Designing a minibinder against a PTS EIIA type-2 domain-containing protein

The target is a PTS EIIA type-2 domain-containing protein, modelled with this sequence: MLTKYVSKNKILLNFEAKGYKQTLKKMLACSERENHVEIIDSIIERESLMPTALGKGVAIPRIVLDDKTGTEIILAISRKGINLNSLDRLPVKIVFLCLFSKTDTHSSILAQCLRLLNDDSIRTELFAVKTEDEVVQLIKEWEEE

The starting binder has this sequence: SIDDAIFQILAYGDELLDDPDISKEKKVRIAKAVKKVVKVLRSRKGGKEISEEKLEKILKILKNIGFDSVEDLEKILQ

A model of the two together, with the target as the first chain:
């Protein structure tokens, strides 16, 4: 259940940033983790192989952390969009920053995130939300279907 | 749709790039292969026709990296 990893305190509505480093820095401010520079550098190194901006205005930057006890997902919604080097050269409007615990099956969690974000109606509804609680409820209802 | 296919292909490539059992050298080759396929599919979405030869090449690339929705892609493209 994605709602195990997504809480209203880790949802950033009306998000704005310029480029990947600022995006990650601002999003990590909500994280339980404090080693932000190391996390940012590692994510950007992974991005150099292939961007996690997958088209449809979504990106899923992520890292597996050896010493994290629980997976943490931080969500940002930017209506103006952010340049995150998407292969389609379009702005990214939804970012799922995933800080995976090494003990979780991160591939399963990532697959669920991708299914959620590939849903056209979910992306449309995410742009219409007014509160962080609405985001959590939307994900919960999607999972129960 | 072509957008759904692109998303699934990129997502699959992303999962391979996260796999610790895959060498860095193989990850570079996978990333290049996925980017090549996505570029062709985006040209198709833009209205450019794909030759039968190029279609066969991208389907072979996808099979070689283990992408298992090749049949769905064939239906979308022809």
């Amino acid at each position: 259940m994605l709602t195990k990893y997504v809480s209203k305190n880790k949802i950033l509505l009306n998000f704005e940033a310029k480029g990947y480093k600022q995006t990650l820095k601002k999003m990590l401010a909500c994280s339980e983790r404090e080693n932000h520079v190391e996390i940012i550098d590692s994510i950007i190194e992974r991005e150099s192989l292939m961007p996690t901006a997958l088209g449809k205005g979504v990106a899923i930057p992520r890292i597996v952390l050896d010493d994290k006890t629980g997976t943490e997902i931080i969500l940002a919604i930017s209506r103006k969009g952010i340049n995150l080097n998407s292969l389609d050269r379009l702005p990214v409007k939804i970012v799922f920053l995933c800080l995976f615990s090494k003990t979780d099956t991160h591939s399963s969690i990532l697959a669920q995130c991708l299914r959620l974000l590939n849903d056209d109606s979910i992306r449309t509804e995410l742009f219409a939300v007014k509160t962080e609680d609405e985001v959590v409820q939307l994900i919960k209802e999607w999972e129960e279907e | 749709s072509i957008d759904d296919a692109i998303f699934q292909i990129l997502a699959y490539g992303d999962e391979l790039l996260d796999d610790p059992d895959i060498s860095k050298e193989k990850k570079v080759r996978i990333a290049k292969a996925v980017k090549k396929v996505v570029k062709v599919l985006r040209s198709r979405k833009g209205g450019k026709e794909i030759s039968e030869e190029k279609l066969e090449k991208i389907l072979k690339i996808l099979k070689n990296i283990g992408f298992d929705s090749v049949e769905d892609l064939e239906k979308i493209l022809q």

Every structure and binding outcome here is a computed prediction, and none has been measured by experiment.

Carrying p.Phe7Leu + p.Val34Ala, the binder is predicted to bind worse than the starting design. Originally, Phe7 on its first helix rests against target Leu54, Lys56, Val58, Leu114 and Asn118, while Val34 on its second helix meets target Met50. Both mutations remove hydrophobic bulk, but the candidate cannot be placed reliably, and neither can be blamed alone. The start remains the parent sequence, the best design so far, which only an improvement replaces.

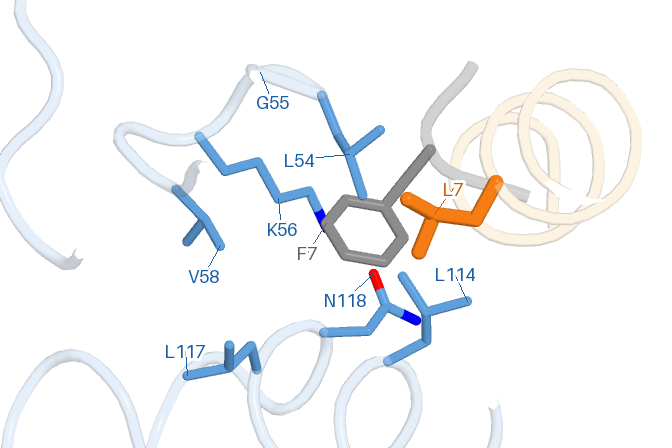
The site of p.Phe7Leu, with the old side chain gray, the new one orange, and target residues including Leu54, Val58 and Leu114 blue. Each close-up shows one of several predicted models, with close polar atoms joined by dashes; the description keeps to bonds found in a majority of the models.

For p.Phe7His, the call is that predicted binding stays about flat. His7 touches and hydrogen-bonds to target Asn118 but gives up phenylalanine's other contacts. Binder Asp4 also loses its salt bridge to target Lys56, and binder Ala11 leaves target Leu114. The new polar bond may offset these losses.

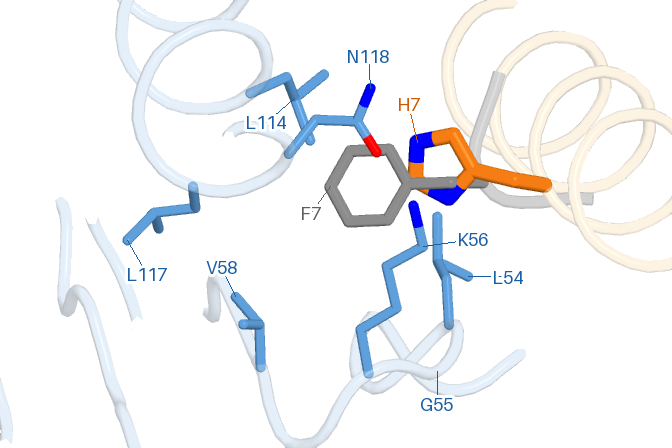
The mutation p.Phe7His beside target Lys56, Leu114 and Asn118.

Consider p.Glu15Leu. Relative to the parent sequence, predicted affinity is raised. Glu15, on the binder's first helix, only grazes target Ser107 and Ala111, whereas leucine settles against Leu110, Ala111 and Leu114 on a target helix. Binder Leu10 also reaches target Leu87. Burying a charge is costly, so leucine probably suits this nonpolar surface better. This candidate becomes the parent sequence.

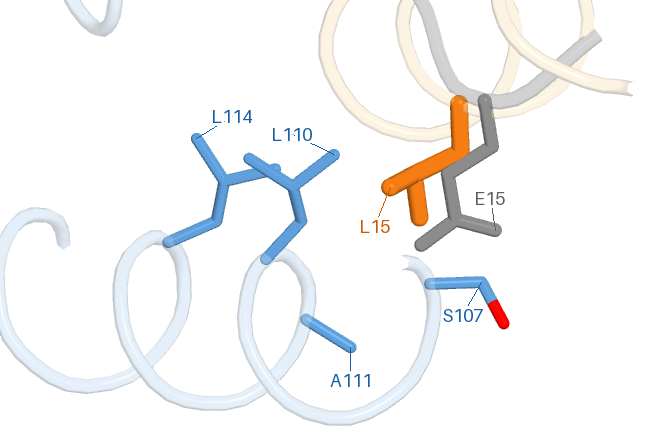
The mutation p.Glu15Leu with target Ser107, Leu110, Ala111 and Leu114.

For p.Asp18Thr + p.Arg42Phe, the computed effect on binding is roughly null. Threonine forfeits the salt bridges from binder Asp18 to target Arg46 and Arg62. On the second helix, Phe42 lies against target Leu87 and Asp88 as arginine does, but lacks its hydrogen bond to the Leu87 backbone. The contacts do not explain why these losses cost so little.

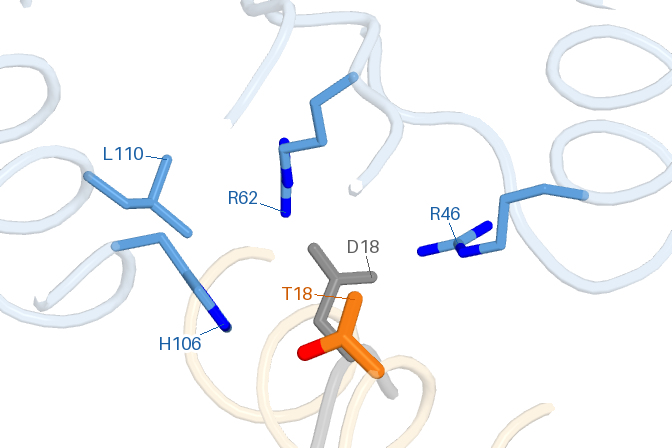
The site of p.Asp18Thr with target Arg46, Arg62 and His106.

Applied to this binder, p.Phe7Tyr is predicted to be about neutral for binding. The ring stays against target Leu54, Lys56, Val58 and Asn118, and tyrosine adds a hydrogen bond to the backbone of target Leu114. Binder Lys35, meanwhile, slips off target Met50. The site seems to accept a hydroxyl without rewarding it.

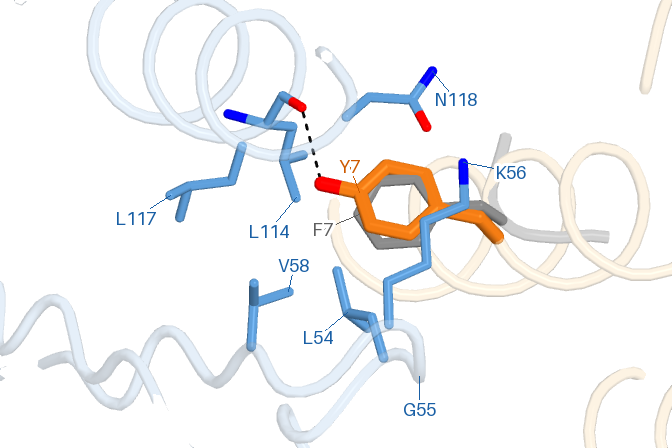
The mutation p.Phe7Tyr among target Leu54, Leu114 and Asn118.

Against the parent sequence, p.Ala11Val + p.Leu17Phe + p.Lys35Arg is predicted to leave binding essentially unchanged. The larger side chains find no new partners, which may be why: Val11 still meets target Leu114, and Phe17 still meets target Arg46, Leu49 and Met50. Arg35 hydrogen-bonds to the target backbone at Ser48 instead of Leu49 and loses contact with Met50.

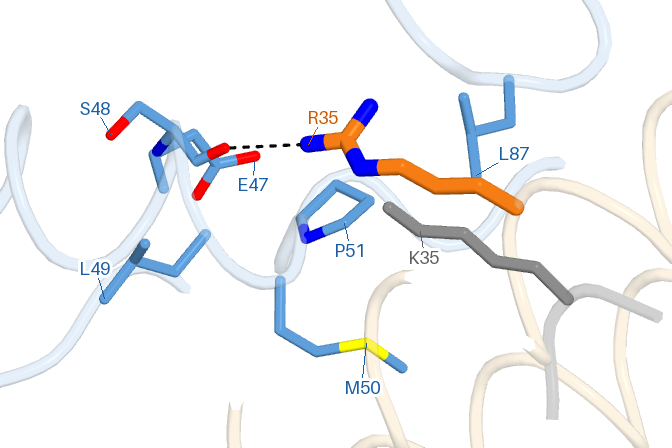
The site of p.Lys35Arg with target Ser48, Leu49 and Met50.

Carrying p.Arg42Ala + p.Ser43Ala, the binder is predicted to bind far better than the parent sequence. Ala42 gives up arginine's contacts with target Leu87 but still touches Asp88, while binder position 43 has no lasting contact before or after. Binder Lys35 and Val38 now reach target Leu87, and binder Phe7 reaches target Leu117, although binder Leu10 and Leu15 lose target Leu87 and Ala111, respectively. Small, helix-favoring alanines may let the second helix sit better against this loop, but neither mutation is tested alone. Both are carried forward.

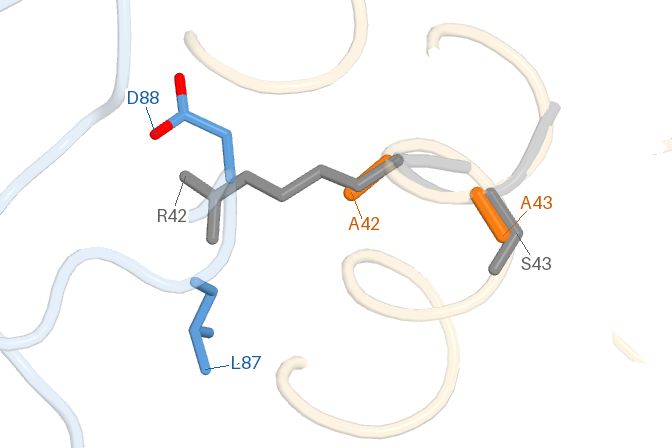
The mutations p.Arg42Ala + p.Ser43Ala with target Leu87 and Asp88, the old binder overlaid on the new pose.

The call for p.Asp18Lys is that predicted binding is sharply down. The salt bridges to target Arg46 and Arg62 vanish, and lysine lies against target Leu110 instead. Binder Leu15 loses target Leu110 and Leu114, and binder Asp14 loses a backbone hydrogen bond with target Arg62. A positive charge near these arginines is probably repelled, disturbing its neighbors too.

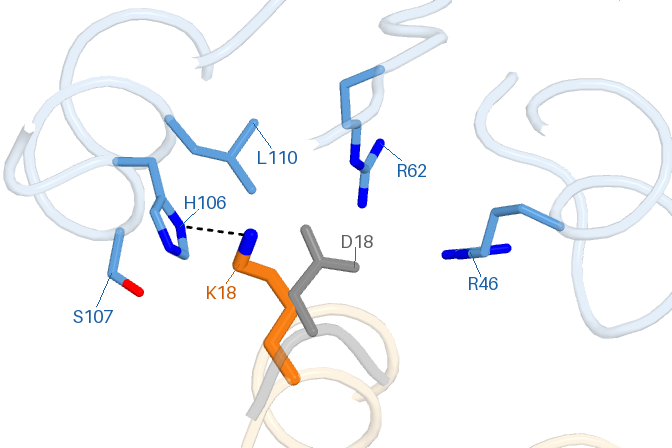
The mutation p.Asp18Lys with target Arg46, Arg62 and Leu110.

Consider p.Leu10Tyr + p.Leu15Phe. Modelled affinity falls far below that of the parent sequence. Tyr10 keeps target Leu54 and adds Met50, Leu87 and a hydrogen bond to the Pro51 backbone. Phe15 keeps target Leu110 and Leu114 and adds Ser107 and Ala111. Yet binder Phe7 loses target Leu114 and Leu117, and binder Lys39 loses target Leu87. The bulky rings may gain their own contacts by propping the interface open elsewhere.

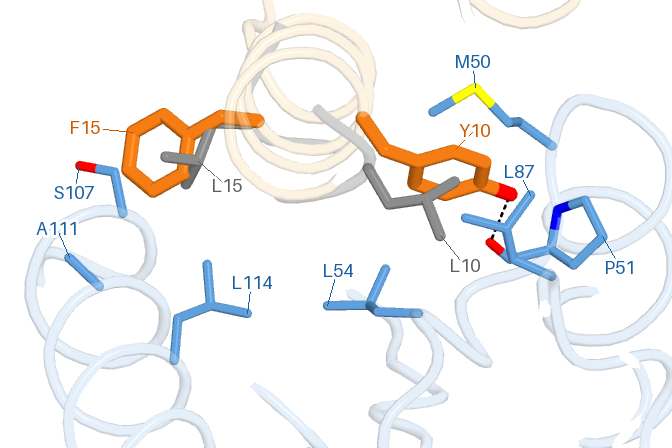
The mutations p.Leu10Tyr + p.Leu15Phe with target Met50, Leu54, Ala111 and Leu114.

For p.Phe7Val + p.Leu10Ser + p.Lys35Ala, the predicted effect on binding is strongly unfavorable. The candidate lacks the Phe7 ring, the leucine that covers target Leu54, and the lysine that spans target Met50 and Leu87 while bonding to the Leu49 backbone. No dependable bound arrangement emerges, plausibly because so much nonpolar surface disappears at once.

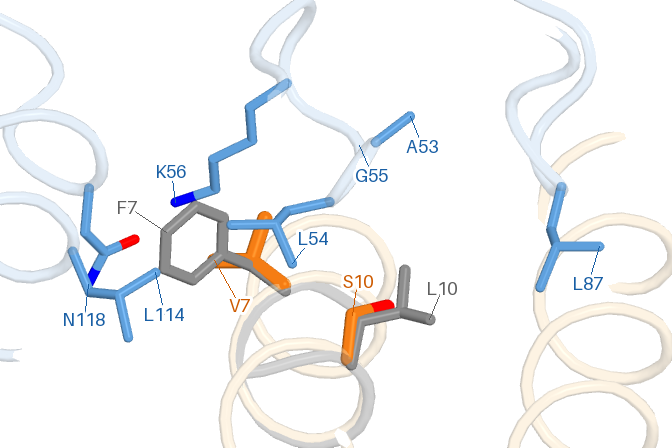
The mutations p.Phe7Val + p.Leu10Ser, overlaid on the parent's pose, with target Leu54, Leu87 and Leu114.

Applied together, p.Leu10Met + p.Asp18Glu + p.Gly46Ala are predicted to benefit binding. Flexible Met10 keeps target Leu54 and extends to Met50 and Leu87. The longer Glu18 retains the salt bridge to target Arg62, trading Arg46 for a hydrogen bond to His106 and contact with His106 and Leu110. Binder Leu15 regains target Ala111. Binder Ala46 makes no consistent contact, though it may steady the second helix. The credit cannot be divided, and all three mutations join the parent sequence.

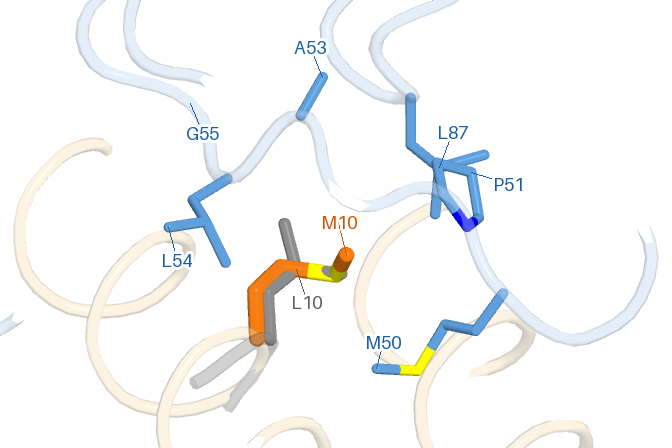
The site of p.Leu10Met with target Met50, Leu54 and Leu87.

Against this parent sequence, p.Phe7Tyr + p.Ala11Ser is predicted to give an about equal binder. Tyr7 exchanges contact with target Leu117 for Leu114 and hydrogen-bonds to the backbones of Leu114 and Asn118. Ser11 touches target Leu114 just as alanine does, while binder Lys45 loses its salt bridge to target Asp88. Gains and losses appear to be of little net consequence.

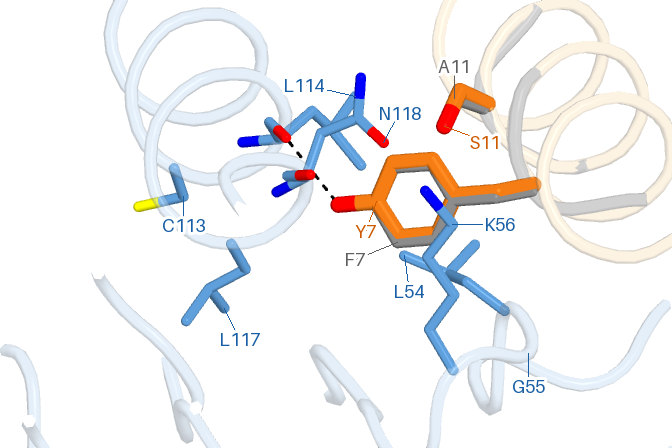
The mutations p.Phe7Tyr + p.Ala11Ser with target Leu114, Leu117 and Asn118.

Carrying p.Phe7Tyr alone, the binder is expected to bind much like the parent sequence. The same hydrogen bonds to the backbones of target Leu114 and Asn118 appear, with no changes elsewhere. A hydroxyl must shed water to make such bonds, which may cancel their benefit. Comparison with the previous candidate suggests that serine at binder position 11 is also roughly neutral.

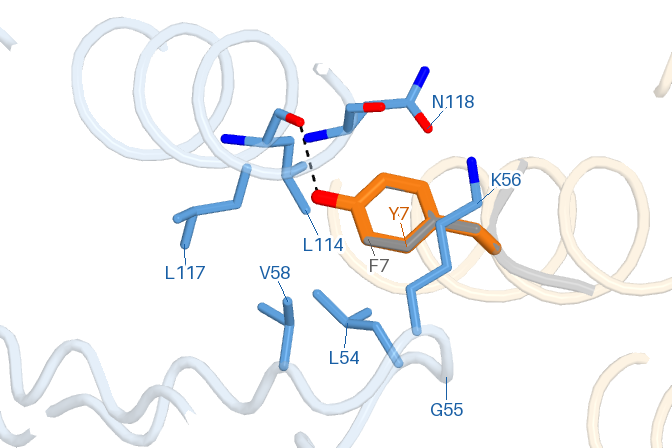
The mutation p.Phe7Tyr beside target Val58, Leu114 and Asn118.

For p.Asp4Glu + p.Phe7Thr + p.Lys39Val, the call is a steep drop in predicted binding. In the parent sequence, Asp4 pairs with target Lys56, Phe7 lies between a target loop and helix, and Lys39 leans on target Leu87. The candidate's placement is too uncertain to read new contacts. Loss of the ring is a likely contributor, though it is not isolated.

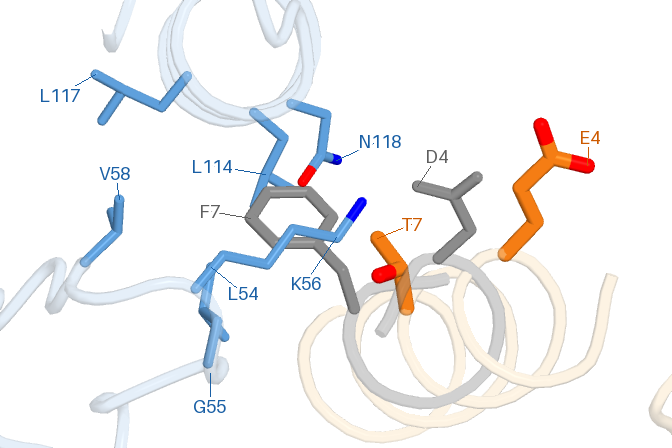
The mutations p.Asp4Glu + p.Phe7Thr with target Leu54, Lys56 and Asn118.

Consider p.Phe7Tyr + p.Leu15Asn + p.Glu18Asp. Relative to the parent sequence, predicted affinity is greatly lowered. Polar Asn15 abandons target Leu110, Ala111 and Leu114. The shorter Asp18 keeps target Arg62 but loses His106 and Leu110, while Tyr7 again bonds to the backbone of target Leu114. Since tyrosine alone is neutral and aspartate serves in earlier parents, suspicion falls mainly on the lost leucine.

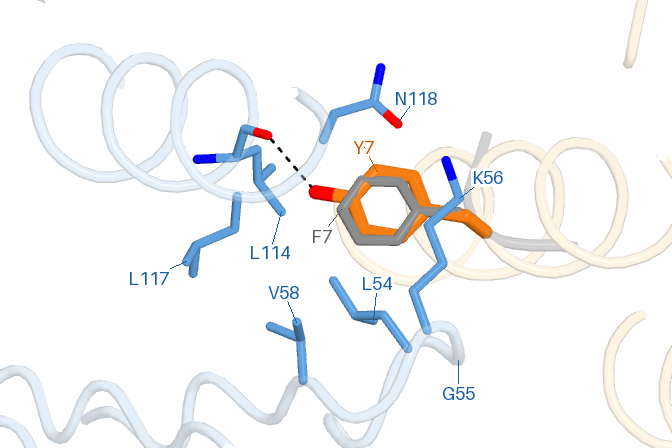
The site of p.Phe7Tyr with target Leu54, Lys56 and Leu114.

For p.Asp4Ser + p.Ile6Leu + p.Gly13Leu, the computed effect on binding is highly unfavorable. Ser4 drops the salt bridge to target Lys56, and Leu6 loses isoleucine's faint contact with target Leu54 and Asp88. Leu13 presses on target Met50, which glycine scarcely reaches. The binder shifts, and its Phe7 loses target Leu54, Lys56 and Leu117. The added bulk at position 13 may act as a wedge, although the missing salt bridge could also matter.

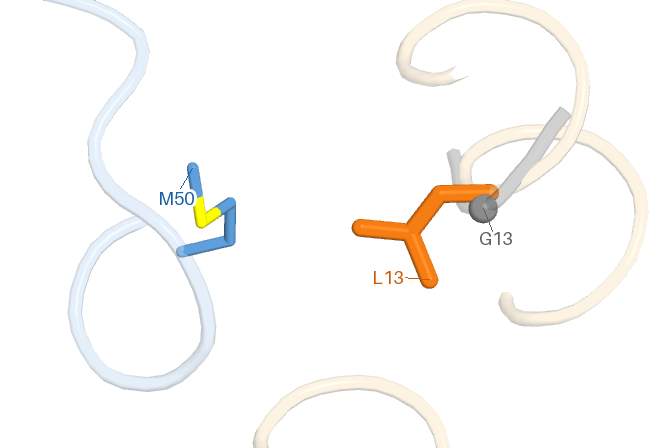
The site of p.Gly13Leu with target Met50, the old binder overlaid on the new pose.

Applied to this binder, p.Ala11Ser + p.Asp14Asn + p.Val28Ala is predicted to be roughly neutral. Asn14 replaces salt bridges to target Arg46 and Arg62 with hydrogen bonds to Arg62 and the Pro51 backbone, which appear to compensate for the lost charge. Ser11 stays on target Leu114, and Ala28 only brushes target Leu49, where valine makes fuller contact.

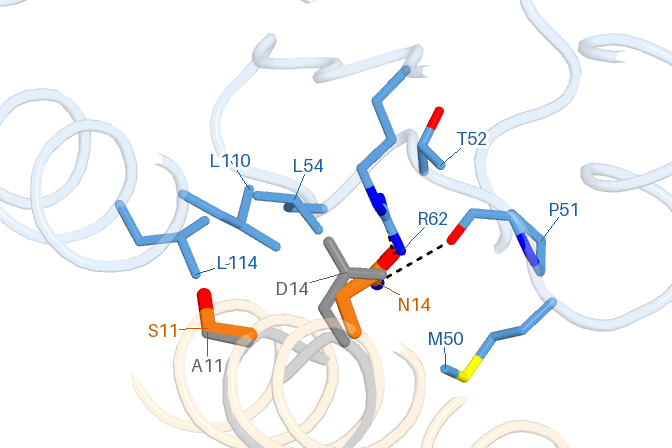
The mutations p.Ala11Ser + p.Asp14Asn with target Pro51, Arg62 and Leu114.

Against the parent sequence, p.Met10Trp + p.Leu15Val + p.Glu18Trp is predicted to make a far poorer binder. Trp10 adds target Pro51 and Ala53 to methionine's partners. Trp18 spreads onto target Ile63, Val64 and Phe100, but sacrifices the salt bridge to Arg62 and the hydrogen bond to His106. Val15 retains only a glancing contact with target Leu114. Broad aromatic contact apparently cannot replace charge pairing and leucine's reach, and may itself crowd the interface.

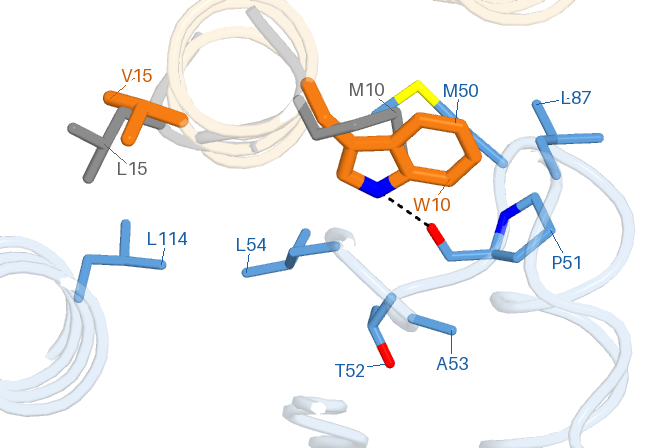
The mutations p.Met10Trp + p.Leu15Val with target Met50, Pro51, Leu87 and Leu114.

Carrying p.Asp14His, the binder is predicted to bind about as well as the parent sequence. Histidine hydrogen-bonds to target Arg46 and Arg62 in place of the salt bridges, bonds to the Pro51 backbone, and nestles against Met50, Thr52, Leu54 and Arg62. Binder Met10 and Val28 lose target Met50 and Leu49, respectively. Again, hydrogen bonding seems sufficient at position 14, and the parent sequence stands.

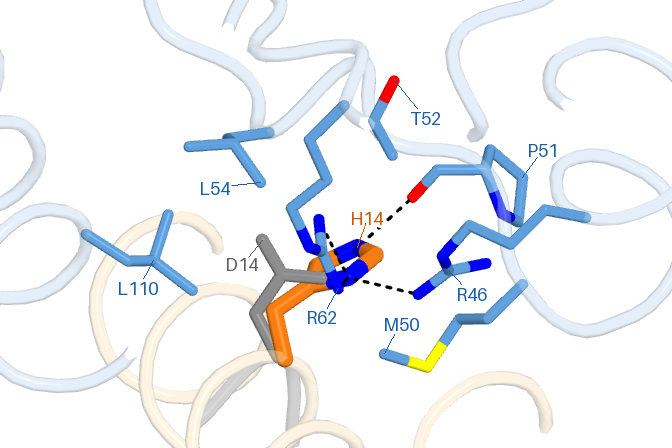
The mutation p.Asp14His with target Arg46, Pro51 and Arg62.

The best design overall carries p.Leu10Met + p.Glu15Leu + p.Asp18Glu + p.Arg42Ala + p.Ser43Ala + p.Gly46Ala. Its interface is confidently modelled, and it is predicted to bind far better than the start.

Its sequence is: SIDDAIFQIMAYGDLLLEDPDISKEKKVRIAKAVKKVVKVLAARKAGKEISEEKLEKILKILKNIGFDSVEDLEKILQ

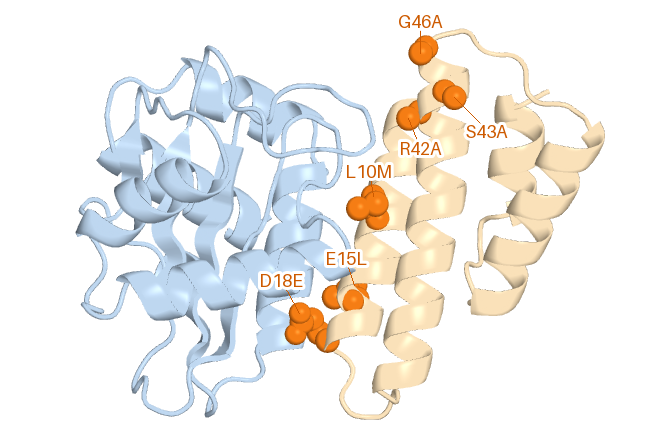
The whole final complex, with the target pale blue, the binder pale orange, and side chains that differ from the start as orange spheres.

The predictions favor a first helix that presents a well-fitted hydrophobic face through binder positions 7, 10 and 15. Position 7 suits a ring between target Leu54 and Asn118: phenylalanine serves, and tyrosine and histidine are tolerated. Position 10 suits leucine or methionine against target Leu54. Position 15 favors leucine against target Leu110, Ala111 and Leu114, the only gain traced to a single mutation.

Near target Arg46 and Arg62, the predictions favor polar partners: an acid at binder position 18, glutamate in the best design, and aspartate, asparagine or histidine at 14. On the second helix, binder Val28, Ala31, Val34, Lys35, Val38 and Lys39 cover the target surface formed by Leu49, Met50 and Leu87, and the alanine pair at binder positions 42 and 43 is strongly favored.

The clearest thing to avoid is a positive charge at binder position 18. With less certainty, because these mutations come in combinations, the predictions also disfavor removing the ring at 7, placing large aromatics at 10, 15 or 18, using short or polar side chains at 10 or 15, and adding bulk at 13. New contacts at one position are worth little if they unseat the rest of the interface.